# An antibody Fv at the strands and termini of FeoA

Target, the iron transporter FeoA: MPNNVCLLSDLTPGDSAIITSISEEAPDAVRRRLNDLGFAPGTPITMTRRAPMGDPSMFRLRDYNICLRKSEAQQLHVTTPTSP

Starting Fv: VH: DVQLQESGPSLVKPSQTLSLTCSVTGDSVTFGWWSWIRKFPGNRLEYMGYVSNNGKTGYNPSLKSRISITRDTSKNQYYLDLNSVTTEDTATYYCANALFIYWGQGTLVTVSA VL: DIVLTQSPATLSVTPGNSVSLSCRASQSAGVGLHWYQQKSHESPRLLIKAAKYRDSGIPSRFSGSGSGTDFTLSINSVETEDFGMYFCQQMYSFPLTFGGGTKLEIK

Structure prediction before any mutation:
């Protein structure tokens, strides 16, 4: 498996990525919400913080921060420059 | 707006360590990845590696243990150290943000006796 | 390593005409491929993200397409400021790699 492709939910604090796609399995309501929040293909994002309980996670998109639950973030495929 | 600026020597002797500094303004090195890339004579680009906001690094295996990328968050700078250089390390060195690829202007480093 | 092969190496064009630049990957790069422009004595400038999404401020005459192993950068109605080098770069598999470049020059 390519080691620079993962799910947004796999990022740890400080990781950055570019969104490549939304899962075809994503429920329509989730897909619409992610698009409305700005999580669209081509969008650069940074994972900044995870809540102490491990969910939700906070992500920075250019000008603002948004929290996503793992169930939402796992619907987004991303590419990262991280090493294996 | 984000700006990156390389600084360091333009001439290094073989077997020495090449050390460069990237100064970042308009964003913080505490977020995202910060990379070094070099361009050889003949226009071939090589991704050298990165340091992340939490200090983790990833290096191109072609550089093996010769490379070290570090940062100083208080100065908002990050650094390249490349050990045991040869004439084949002559290149223009760029610092860049790995995601959006904001690039510095580049600095030519010549490795020559 | 994913090897990116760009063709042609040099492309001569009269301003106003359209061109396409090819980038082929030795193995699938998914859509994790980016395009950069570099003019003489300048740093690279990001044009296209994730195969087809223009970066902010990039003119609409630039477009990208492709996935997997075949990628194309298209420039409609080339302008004089477009001449220079174009590089593709993959962020699909580490180490990140660049193509050898295509030089776009005035005919």
């Amino acid at each position: 498996m390519p080691n620079n492709v993962c799910l947004l939910s796999d990022l740890t604090p400080g990781d950055s990525a570019i969104i490549t796609s939304i899962s075809e399995e994503a429920p329509d309501a989730v897909r619409r919400r992610l698009n409305d929040l700005g999580f669209a293909p081509g969008t650069p994002i940074t994972m900044t913080r995870r809540a102490p309980m491990g969910d939700p996670s906070m992500f920075r998109l250019r000008d603002y921060n948004i929290c996503l639950r793992k169930s939402e973030a796992q619907q987004l495929h991303v590419t990262t420059p991280t090493s294996p | 707006d984000v700006q990156l600026q390389e600084s360091g020597p333009s001439l290094v002797k073989p077997s020495q360590t090449l050390s460069l500094t990237c100064s970042v303004t308009g964003d913080s090195v505490t977020f995202g990845w910060w990379s070094w890339i070099r361009k050889f004579p003949g226009n071939r680009l090589e991704y050298m590696g990165y340091v992340s906001n939490n200090g983790k690094t990833g290096y191109n295996p072609s550089l093996k243990s010769r490379i070290s990328i570090t940062r100083d968050t208080s100065k908002n700078q990050y650094y390249l150290d490349l050990n045991s250089v040869t004439t084949e390390d002559t290149a223009t060195y760029y610092c860049a943000n790995a995601l959006f690829i904001y690039w510095g202007q580049g600095t030519l480093v010549t490795v020559s006796a | 390593d994913i090897v990116l092969t760009q063709s042609p190496a040099t492309l001569s064009v009269t301003p106003g005409n359209s061109v396409s630049l090819s980038c082929r990957a030795s193995q699938s790069a998914g859509v994790g491929l980016h395009w950069y422009q570099q003019k003489s004595h300048e740093s690279p400038r990001l044009l296209i993200k994730a195969a087809k999404y223009r970066d902010s401020g990039i003119p609409s005459r630039f477009s990208g397409s492709g996935s997997g192993t075949d990628f194309t950068l298209s420039i409609n109605s080339v302008e004089t400021e477009d001449f220079g080098m174009y590089f593709c770069q993959q962020m699909y598999s580490f180490p990140l790699t660049f193509g050898g470049g295509t030089k776009l020059e005035i005919k």

The site covered a strand surface of FeoA and both ends of its chain. With each chain numbered sequentially, heavy-chain Leu99 lay across target Ser16, Ala17 and Ile18, while light-chain Lys49 and Tyr53 sat by target Gly42. The target's C-terminal tail, Thr80 to Pro84, ran between heavy-chain Trp33 and Tyr50 and light-chain Met91 and Phe94. Light-chain Tyr92 met the target's N-terminus.

All structures and effects on binding described here were computed, so they are plausible predictions and not measurements.

## CDR-H1 and light-chain position 91

With heavy-chain G32E and light-chain M91F, affinity was predicted to fall far below that of the starting design, which was the initial reference. Heavy-chain Gly32 had grazed target Gly14, Ser16 and Thr46, and light-chain Met91 had rested on target Thr80 and Pro81. The mutant could not be placed reliably, so neither the added charge nor the added ring could be blamed alone.

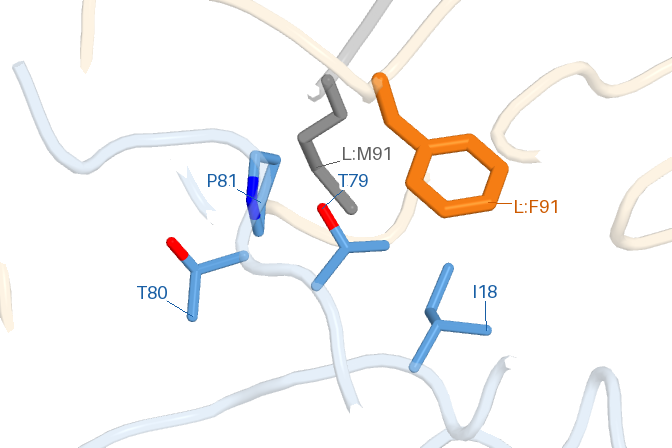
Light-chain M91F beside target Ile18 and Thr79 to Pro81, with the old side chain gray, the new one orange and the target's residues blue. These views use one predicted model apiece and draw its polar contacts as dashes; some don't hold up in repeat predictions, and the text doesn't count them.

The mutant carrying heavy-chain W33F and light-chain M91L was modelled as a weaker binder than the reference. Heavy-chain Trp33 had spanned target Asp15, Pro81 and Thr82, sharing Pro81 with light-chain Met91. Both replacements stayed hydrophobic, yet no dependable binding geometry emerged, which suggested that shape also mattered around this proline.

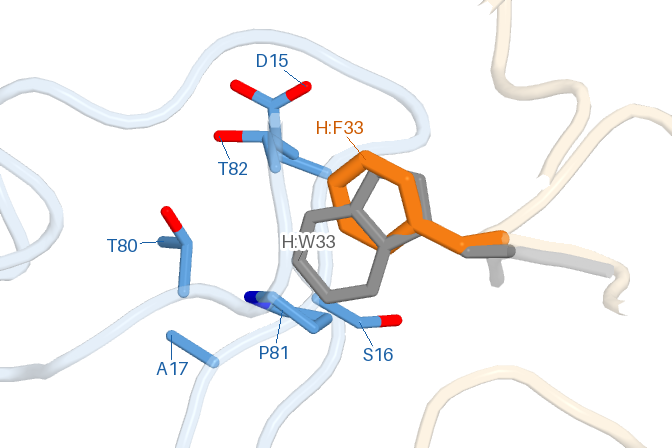
Heavy-chain W33F with target Asp15 to Ala17 and Thr80 to Thr82.

Our model suggested that heavy-chain G32F severely hindered recognition. The glycine's faint contacts with target Gly14, Ser16 and Thr46 gave way to an uncertain complex. Since this mutation stood alone, the position probably lacked room for a ring, or needed a backbone conformation that glycine adopts easily.

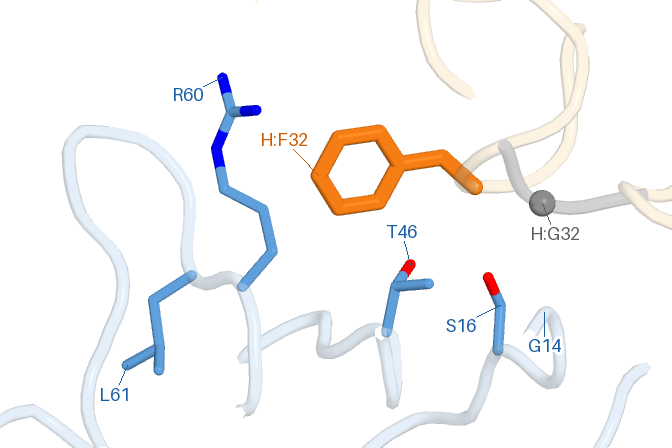
Heavy-chain G32F near target Gly14, Ser16, Thr46, Arg60 and Leu61.

## The C-terminal tail and adjoining strands

With light-chain F94H, affinity was expected to decrease. This CDR-L3 phenylalanine had lain against target Ser83 and Pro84, whereas histidine only brushed target Asn4. Heavy-chain Tyr50 also lost its hydrogen bond to the target's Ser83 backbone. A smaller, more polar ring seemed less able to hold the tail.

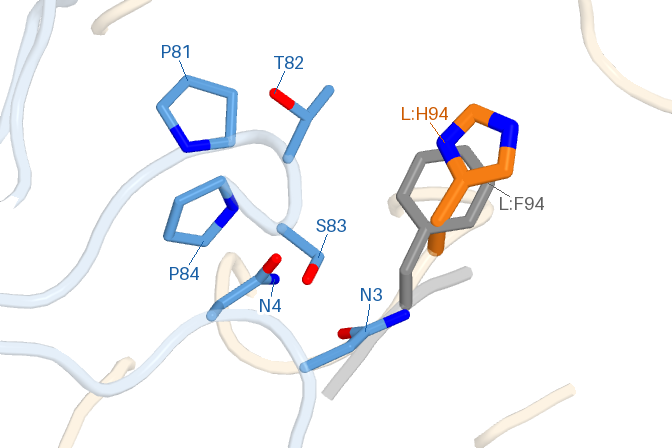
Light-chain F94H with target Asn3, Asn4 and Pro81 to Pro84.

As a variant of the reference, light-chain F94W was predicted to be a stronger binder. Tryptophan kept the packing on target Ser83 and Pro84, extended it to Thr82, and added backbone hydrogen bonding with target Asn3 and Asn4. The broader ring probably helped the loop engage both ends of FeoA. This mutant became the reference.

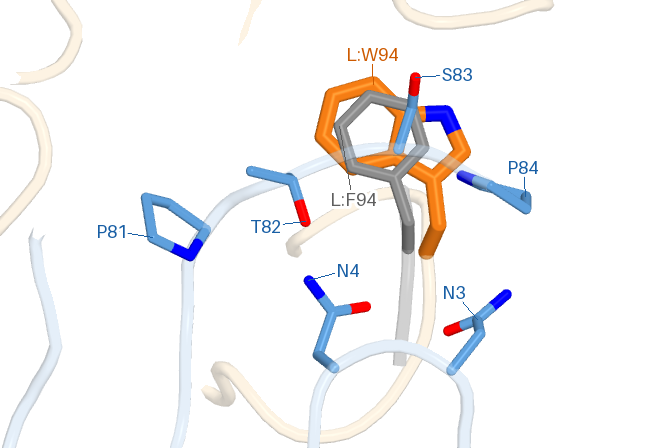
Light-chain F94W with target Asn3, Asn4 and Pro81 to Pro84.

Modelling indicated that heavy-chain N53F and L99I together hindered recognition. In CDR-H2, Phe53 lay against target Pro13 and Gly14 but could not supply asparagine's hydrogen bond to the Pro13 backbone. In CDR-H3, Ile99 still covered target Ser16 to Ile18 but no longer reached Pro44, and light-chain Lys49 came away from target Ile18. Extra packing on the tail apparently did not compensate.

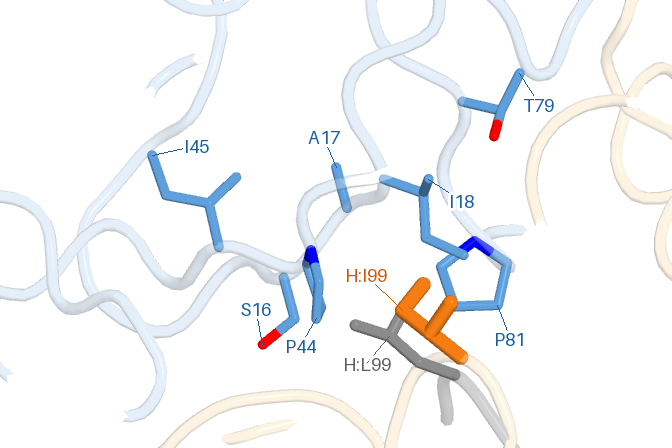
Heavy-chain L99I among target Ser16 to Ile18, Pro44 and Pro81.

With heavy-chain Y50T, predicted affinity dropped sharply. This CDR-H2 tyrosine had packed against target Thr82 and Ser83 and hydrogen-bonded to both the backbone and side chain of Ser83. The mutant had no convincing placement. Threonine retained a hydroxyl but presumably lacked the reach and surface of the ring.

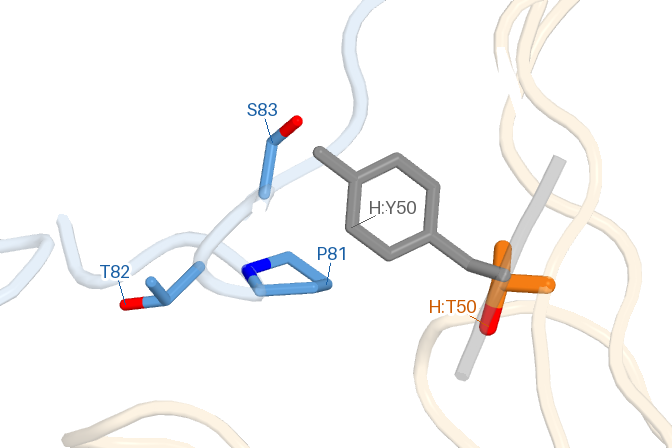
Heavy-chain Y50T beside target Pro81, Thr82 and Ser83.

## The surface around Gly42, Pro44 and Arg62

The mutant combining light-chain Y53F and Y92N was computed to bind more strongly than the reference. In CDR-L2, Phe53 stayed on target Pro41 and Gly42 and, lacking the hydroxyl, also met Thr20. In CDR-L3, Asn92 gave up tyrosine's packing on target Pro2 and Val5 and its backbone hydrogen bond with Asn4, merely skimming Asn3 and Thr82.

Contacts along the tail shifted too: heavy-chain Trp33 left target Asp15 and Ser16 and gained Ser83, heavy-chain Tyr50 exchanged target Thr82 for Pro84, and heavy-chain Leu99 gained target Pro81. The benefit may have come from this resettling, and neither mutation could be credited alone. Both entered the reference.

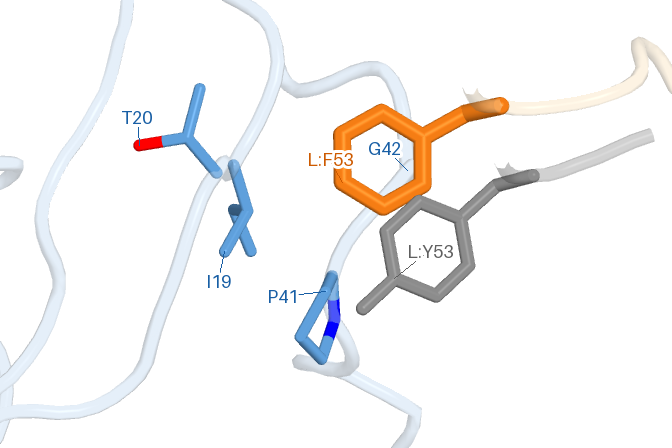
Light-chain Y53F with target Ile19, Thr20, Pro41 and Gly42.

Our model suggested that heavy-chain I101S greatly hindered recognition. The CDR-H3 isoleucine had covered target Pro44, while serine found no lasting contact. Light-chain Asp55 lost its salt bridge to target Arg62, although the like charge of light-chain Lys49 was also no longer near that arginine. Removing a nonpolar partner from the proline was a likely cause.

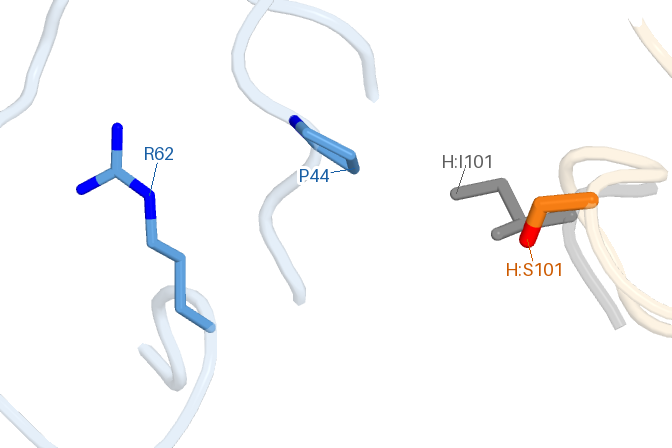
Heavy-chain I101S near target Pro44 and Arg62.

With heavy-chain G32A and light-chain D55W, affinity was expected to decline steeply. The glycine had only grazed target Gly14, the aspartate had paired with target Arg62, and the mutant's position on FeoA was uncertain. Losing the salt bridge, adding a bulky ring or giving heavy-chain position 32 even a methyl group could each have contributed.

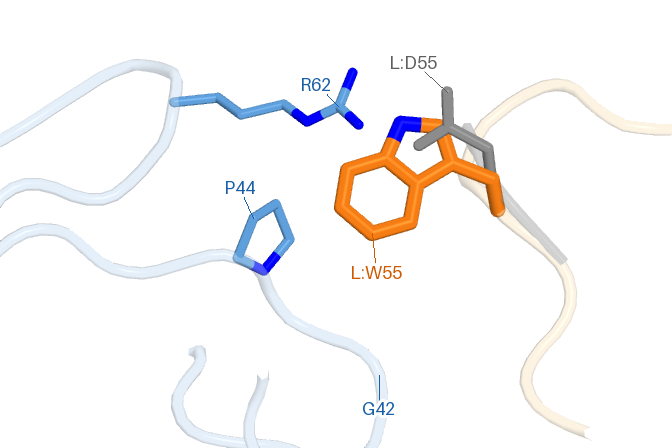
Light-chain D55W, overlaid on the reference's pose, with target Gly42, Pro44 and Arg62.

## Around Pro81, Ile18 and the chain ends

As a variant of the reference, heavy-chain W33K with light-chain M91F was predicted to be a much stronger binder. Heavy-chain Lys33 only skimmed target Gly14, Pro81 and Ser83, where tryptophan had packed along Pro81 to Ser83. Light-chain Phe91 kept methionine's contact with target Pro81 and its backbone hydrogen bond with Thr82, while also covering Thr79 and Thr80. Light-chain Val31 gained packing on target Pro2 and a backbone hydrogen bond to Asn4, against which light-chain Asn92 now settled.

The smaller heavy-chain residue may have let the tail fit against the new ring, though the mutations were not separated. The earlier loss with M91F now seemed more likely due to G32E, although the background had also changed. Both mutations of this mutant were carried into the reference.

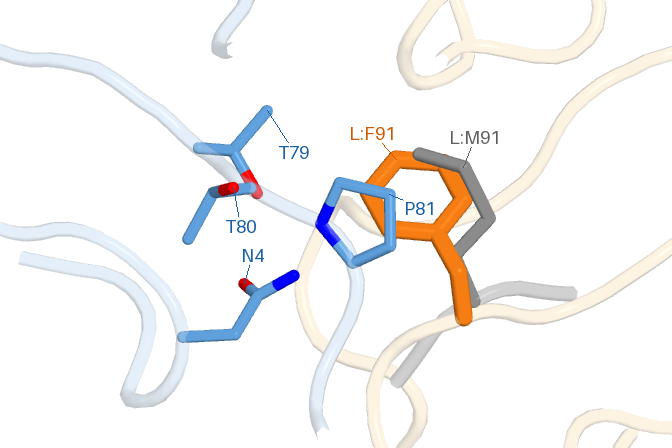
Light-chain M91F with target Asn4, Thr79, Thr80 and Pro81.

Modelling indicated that heavy-chain N53R with light-chain H34Y impaired recognition. Arginine hardly reached target Pro13 and lost asparagine's hydrogen bond to its backbone. Tyrosine pressed on target Ile18, which histidine had only brushed, but light-chain Ala50 lost that contact and light-chain Val31 left target Pro2. A new hydrogen bond from light-chain Asn92 to target Asn4 was apparently not enough.

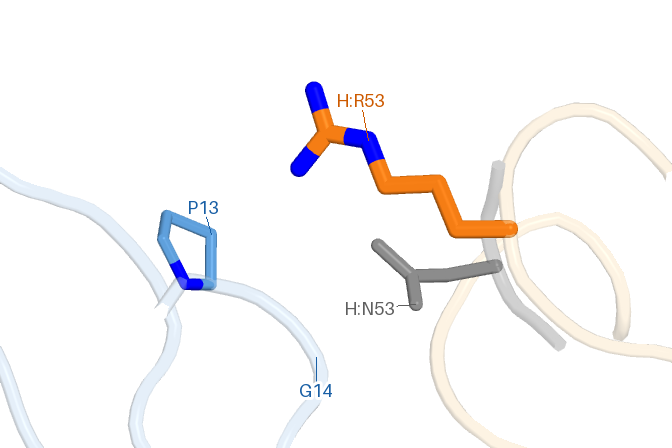
Heavy-chain N53R beside target Pro13 and Gly14.

With light-chain A50L and L96F, computed affinity decreased. Leucine added target Thr79 to alanine's contact with Ile18, and phenylalanine lay along target Pro81 to Ser83, where light-chain Leu96 had scarcely met Thr82. Further hydrogen bonds appeared elsewhere, but light-chain Val31 lost its hold on target Pro2 and Asn4, and heavy-chain Tyr50 its packing on target Pro84. The added bulk may have displaced better-fitting neighbours.

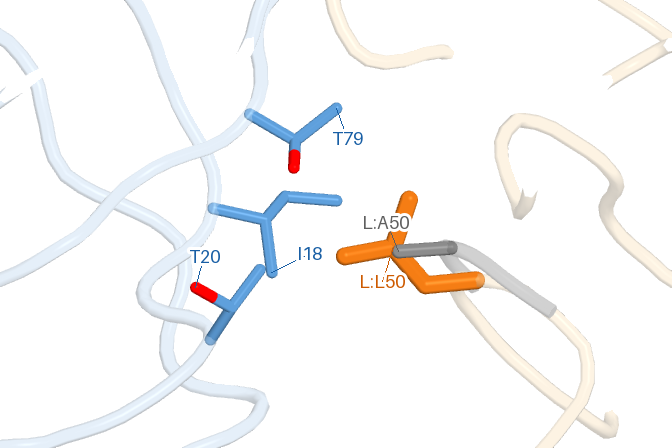
Light-chain A50L with target Ile18, Thr20 and Thr79.

The mutant with heavy-chain F100Y and light-chain N92D was modelled as a weaker binder than the reference. Tyrosine turned a marginal contact with target Pro81 into packing, and aspartate stayed against target Asn4 while adding a hydrogen bond to it. Light-chain Val31 lost its own backbone hydrogen bond to that residue, but the contacts did not clearly explain the decline.

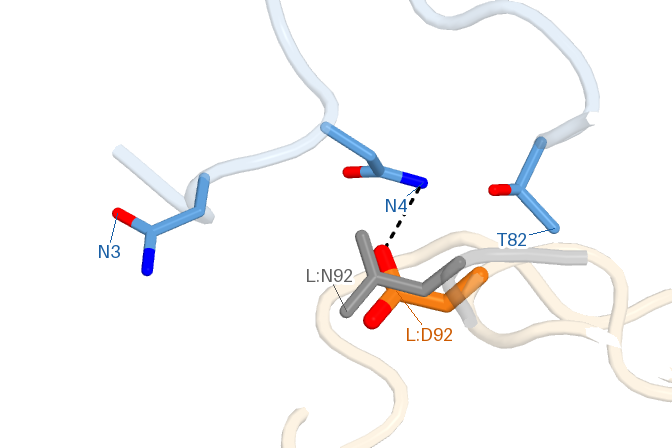
Light-chain N92D near target Asn3, Asn4 and Thr82.

Our model suggested that heavy-chain A98M with light-chain H34I hindered recognition. Methionine rested on target Pro81, which alanine had only grazed, while isoleucine lost histidine's slight contact with target Ile18. Heavy-chain Lys33 gained a salt bridge to target Asp15 and a hydrogen bond to the Gly14 backbone. However, heavy-chain Asp27 lost its salt bridge to target Arg60 and light-chain Lys49 left target Pro44, apparently an unfavorable exchange.

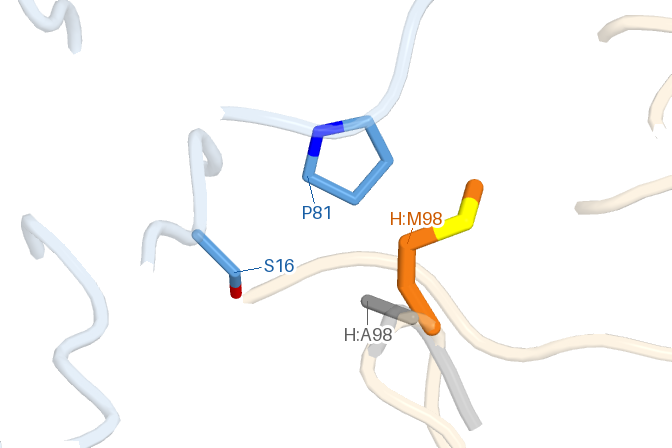
Heavy-chain A98M with target Ser16 and Pro81.

With light-chain W94N, affinity was predicted to fall greatly. Tryptophan had covered target Thr82, Ser83 and Pro84, whereas asparagine retained only Thr82. As with histidine, a smaller polar side chain probably left the tip of the tail without enough support.

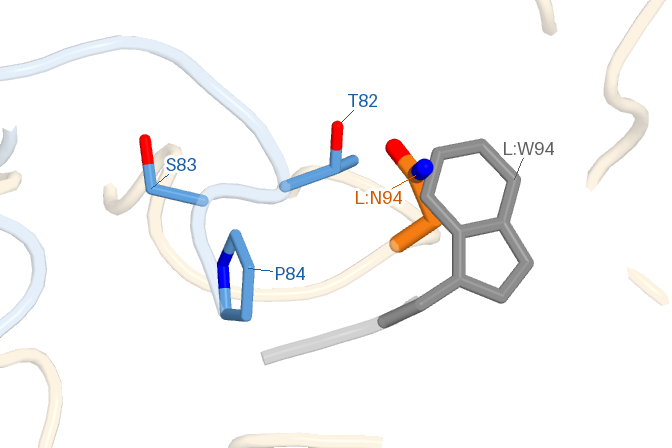
Light-chain W94N beside target Thr82, Ser83 and Pro84.

The mutant combining light-chain G30S and V31H was expected to bind more weakly than the reference. Serine packed against target Pro2, where glycine had only brushed Asn4. Histidine, however, kept neither valine's packing on target Pro2 and Thr79 nor its backbone hydrogen bond to Asn4, and light-chain Ala50 lost target Ile18. The compact valine seemed better suited to this part of CDR-L1.

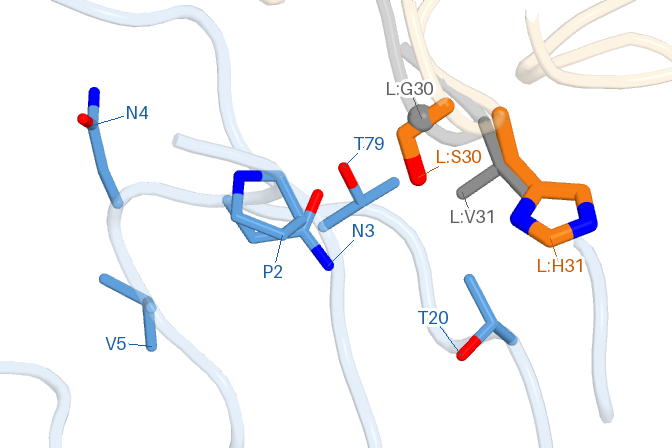
Light-chain G30S and V31H with target Pro2 to Val5, Thr20 and Thr79.

## The whole interface

The best design carried heavy-chain W33K and light-chain Y53F, M91F, Y92N and F94W. It was predicted to bind far better than the start, with a confidently modelled interface.

Final Fv: VH: DVQLQESGPSLVKPSQTLSLTCSVTGDSVTFGKWSWIRKFPGNRLEYMGYVSNNGKTGYNPSLKSRISITRDTSKNQYYLDLNSVTTEDTATYYCANALFIYWGQGTLVTVSA VL: DIVLTQSPATLSVTPGNSVSLSCRASQSAGVGLHWYQQKSHESPRLLIKAAKFRDSGIPSRFSGSGSGTDFTLSINSVETEDFGMYFCQQFNSWPLTFGGGTKLEIK

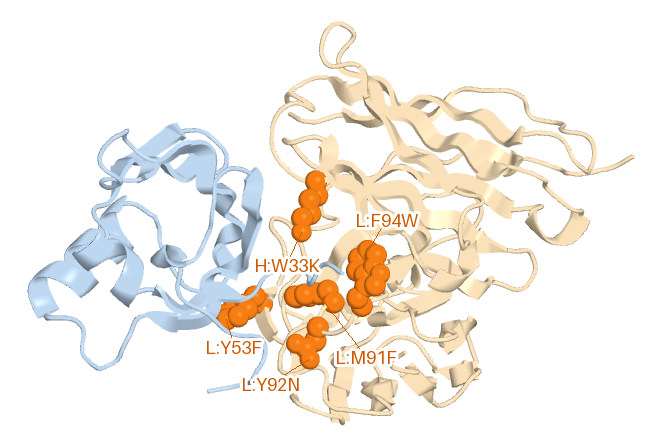
The final complex, with FeoA pale blue, the Fv pale orange and the side chains that differ from the start as orange spheres.

The predictions favored aromatic side chains along the target's tail, from Thr79 to Pro84. Single mutations supported light-chain Trp94 and heavy-chain Tyr50, while light-chain Phe91 was favored in combination with heavy-chain Lys33. On the neighbouring surface, the model preferred aliphatic heavy-chain Leu99 and Ile101 around target Ile18 and Pro44. Light-chain Phe53, introduced together with Asn92, covered target Thr20, Pro41 and Gly42, and compact light-chain Val31 and Ala50 fitted against the target's N-terminus and Ile18.

The polar contacts that appeared worth keeping, on less direct evidence, joined heavy-chain Asn53 to the target's Pro13 backbone, heavy-chain Asp27 to target Arg60, and light-chain Val31 to target Asn4. Light-chain Asp55, which had paired with target Arg62 in an earlier reference, also seemed best left alone.

The predictions argued against small polar residues at heavy-chain positions 50 and 101 and light-chain position 94. They also disfavored every mutant that replaced heavy-chain Gly32, although only phenylalanine was tested alone. Further bulk around target Ile18 and Pro81 in the best design added local packing, but came with lost contacts elsewhere and weaker predicted binding.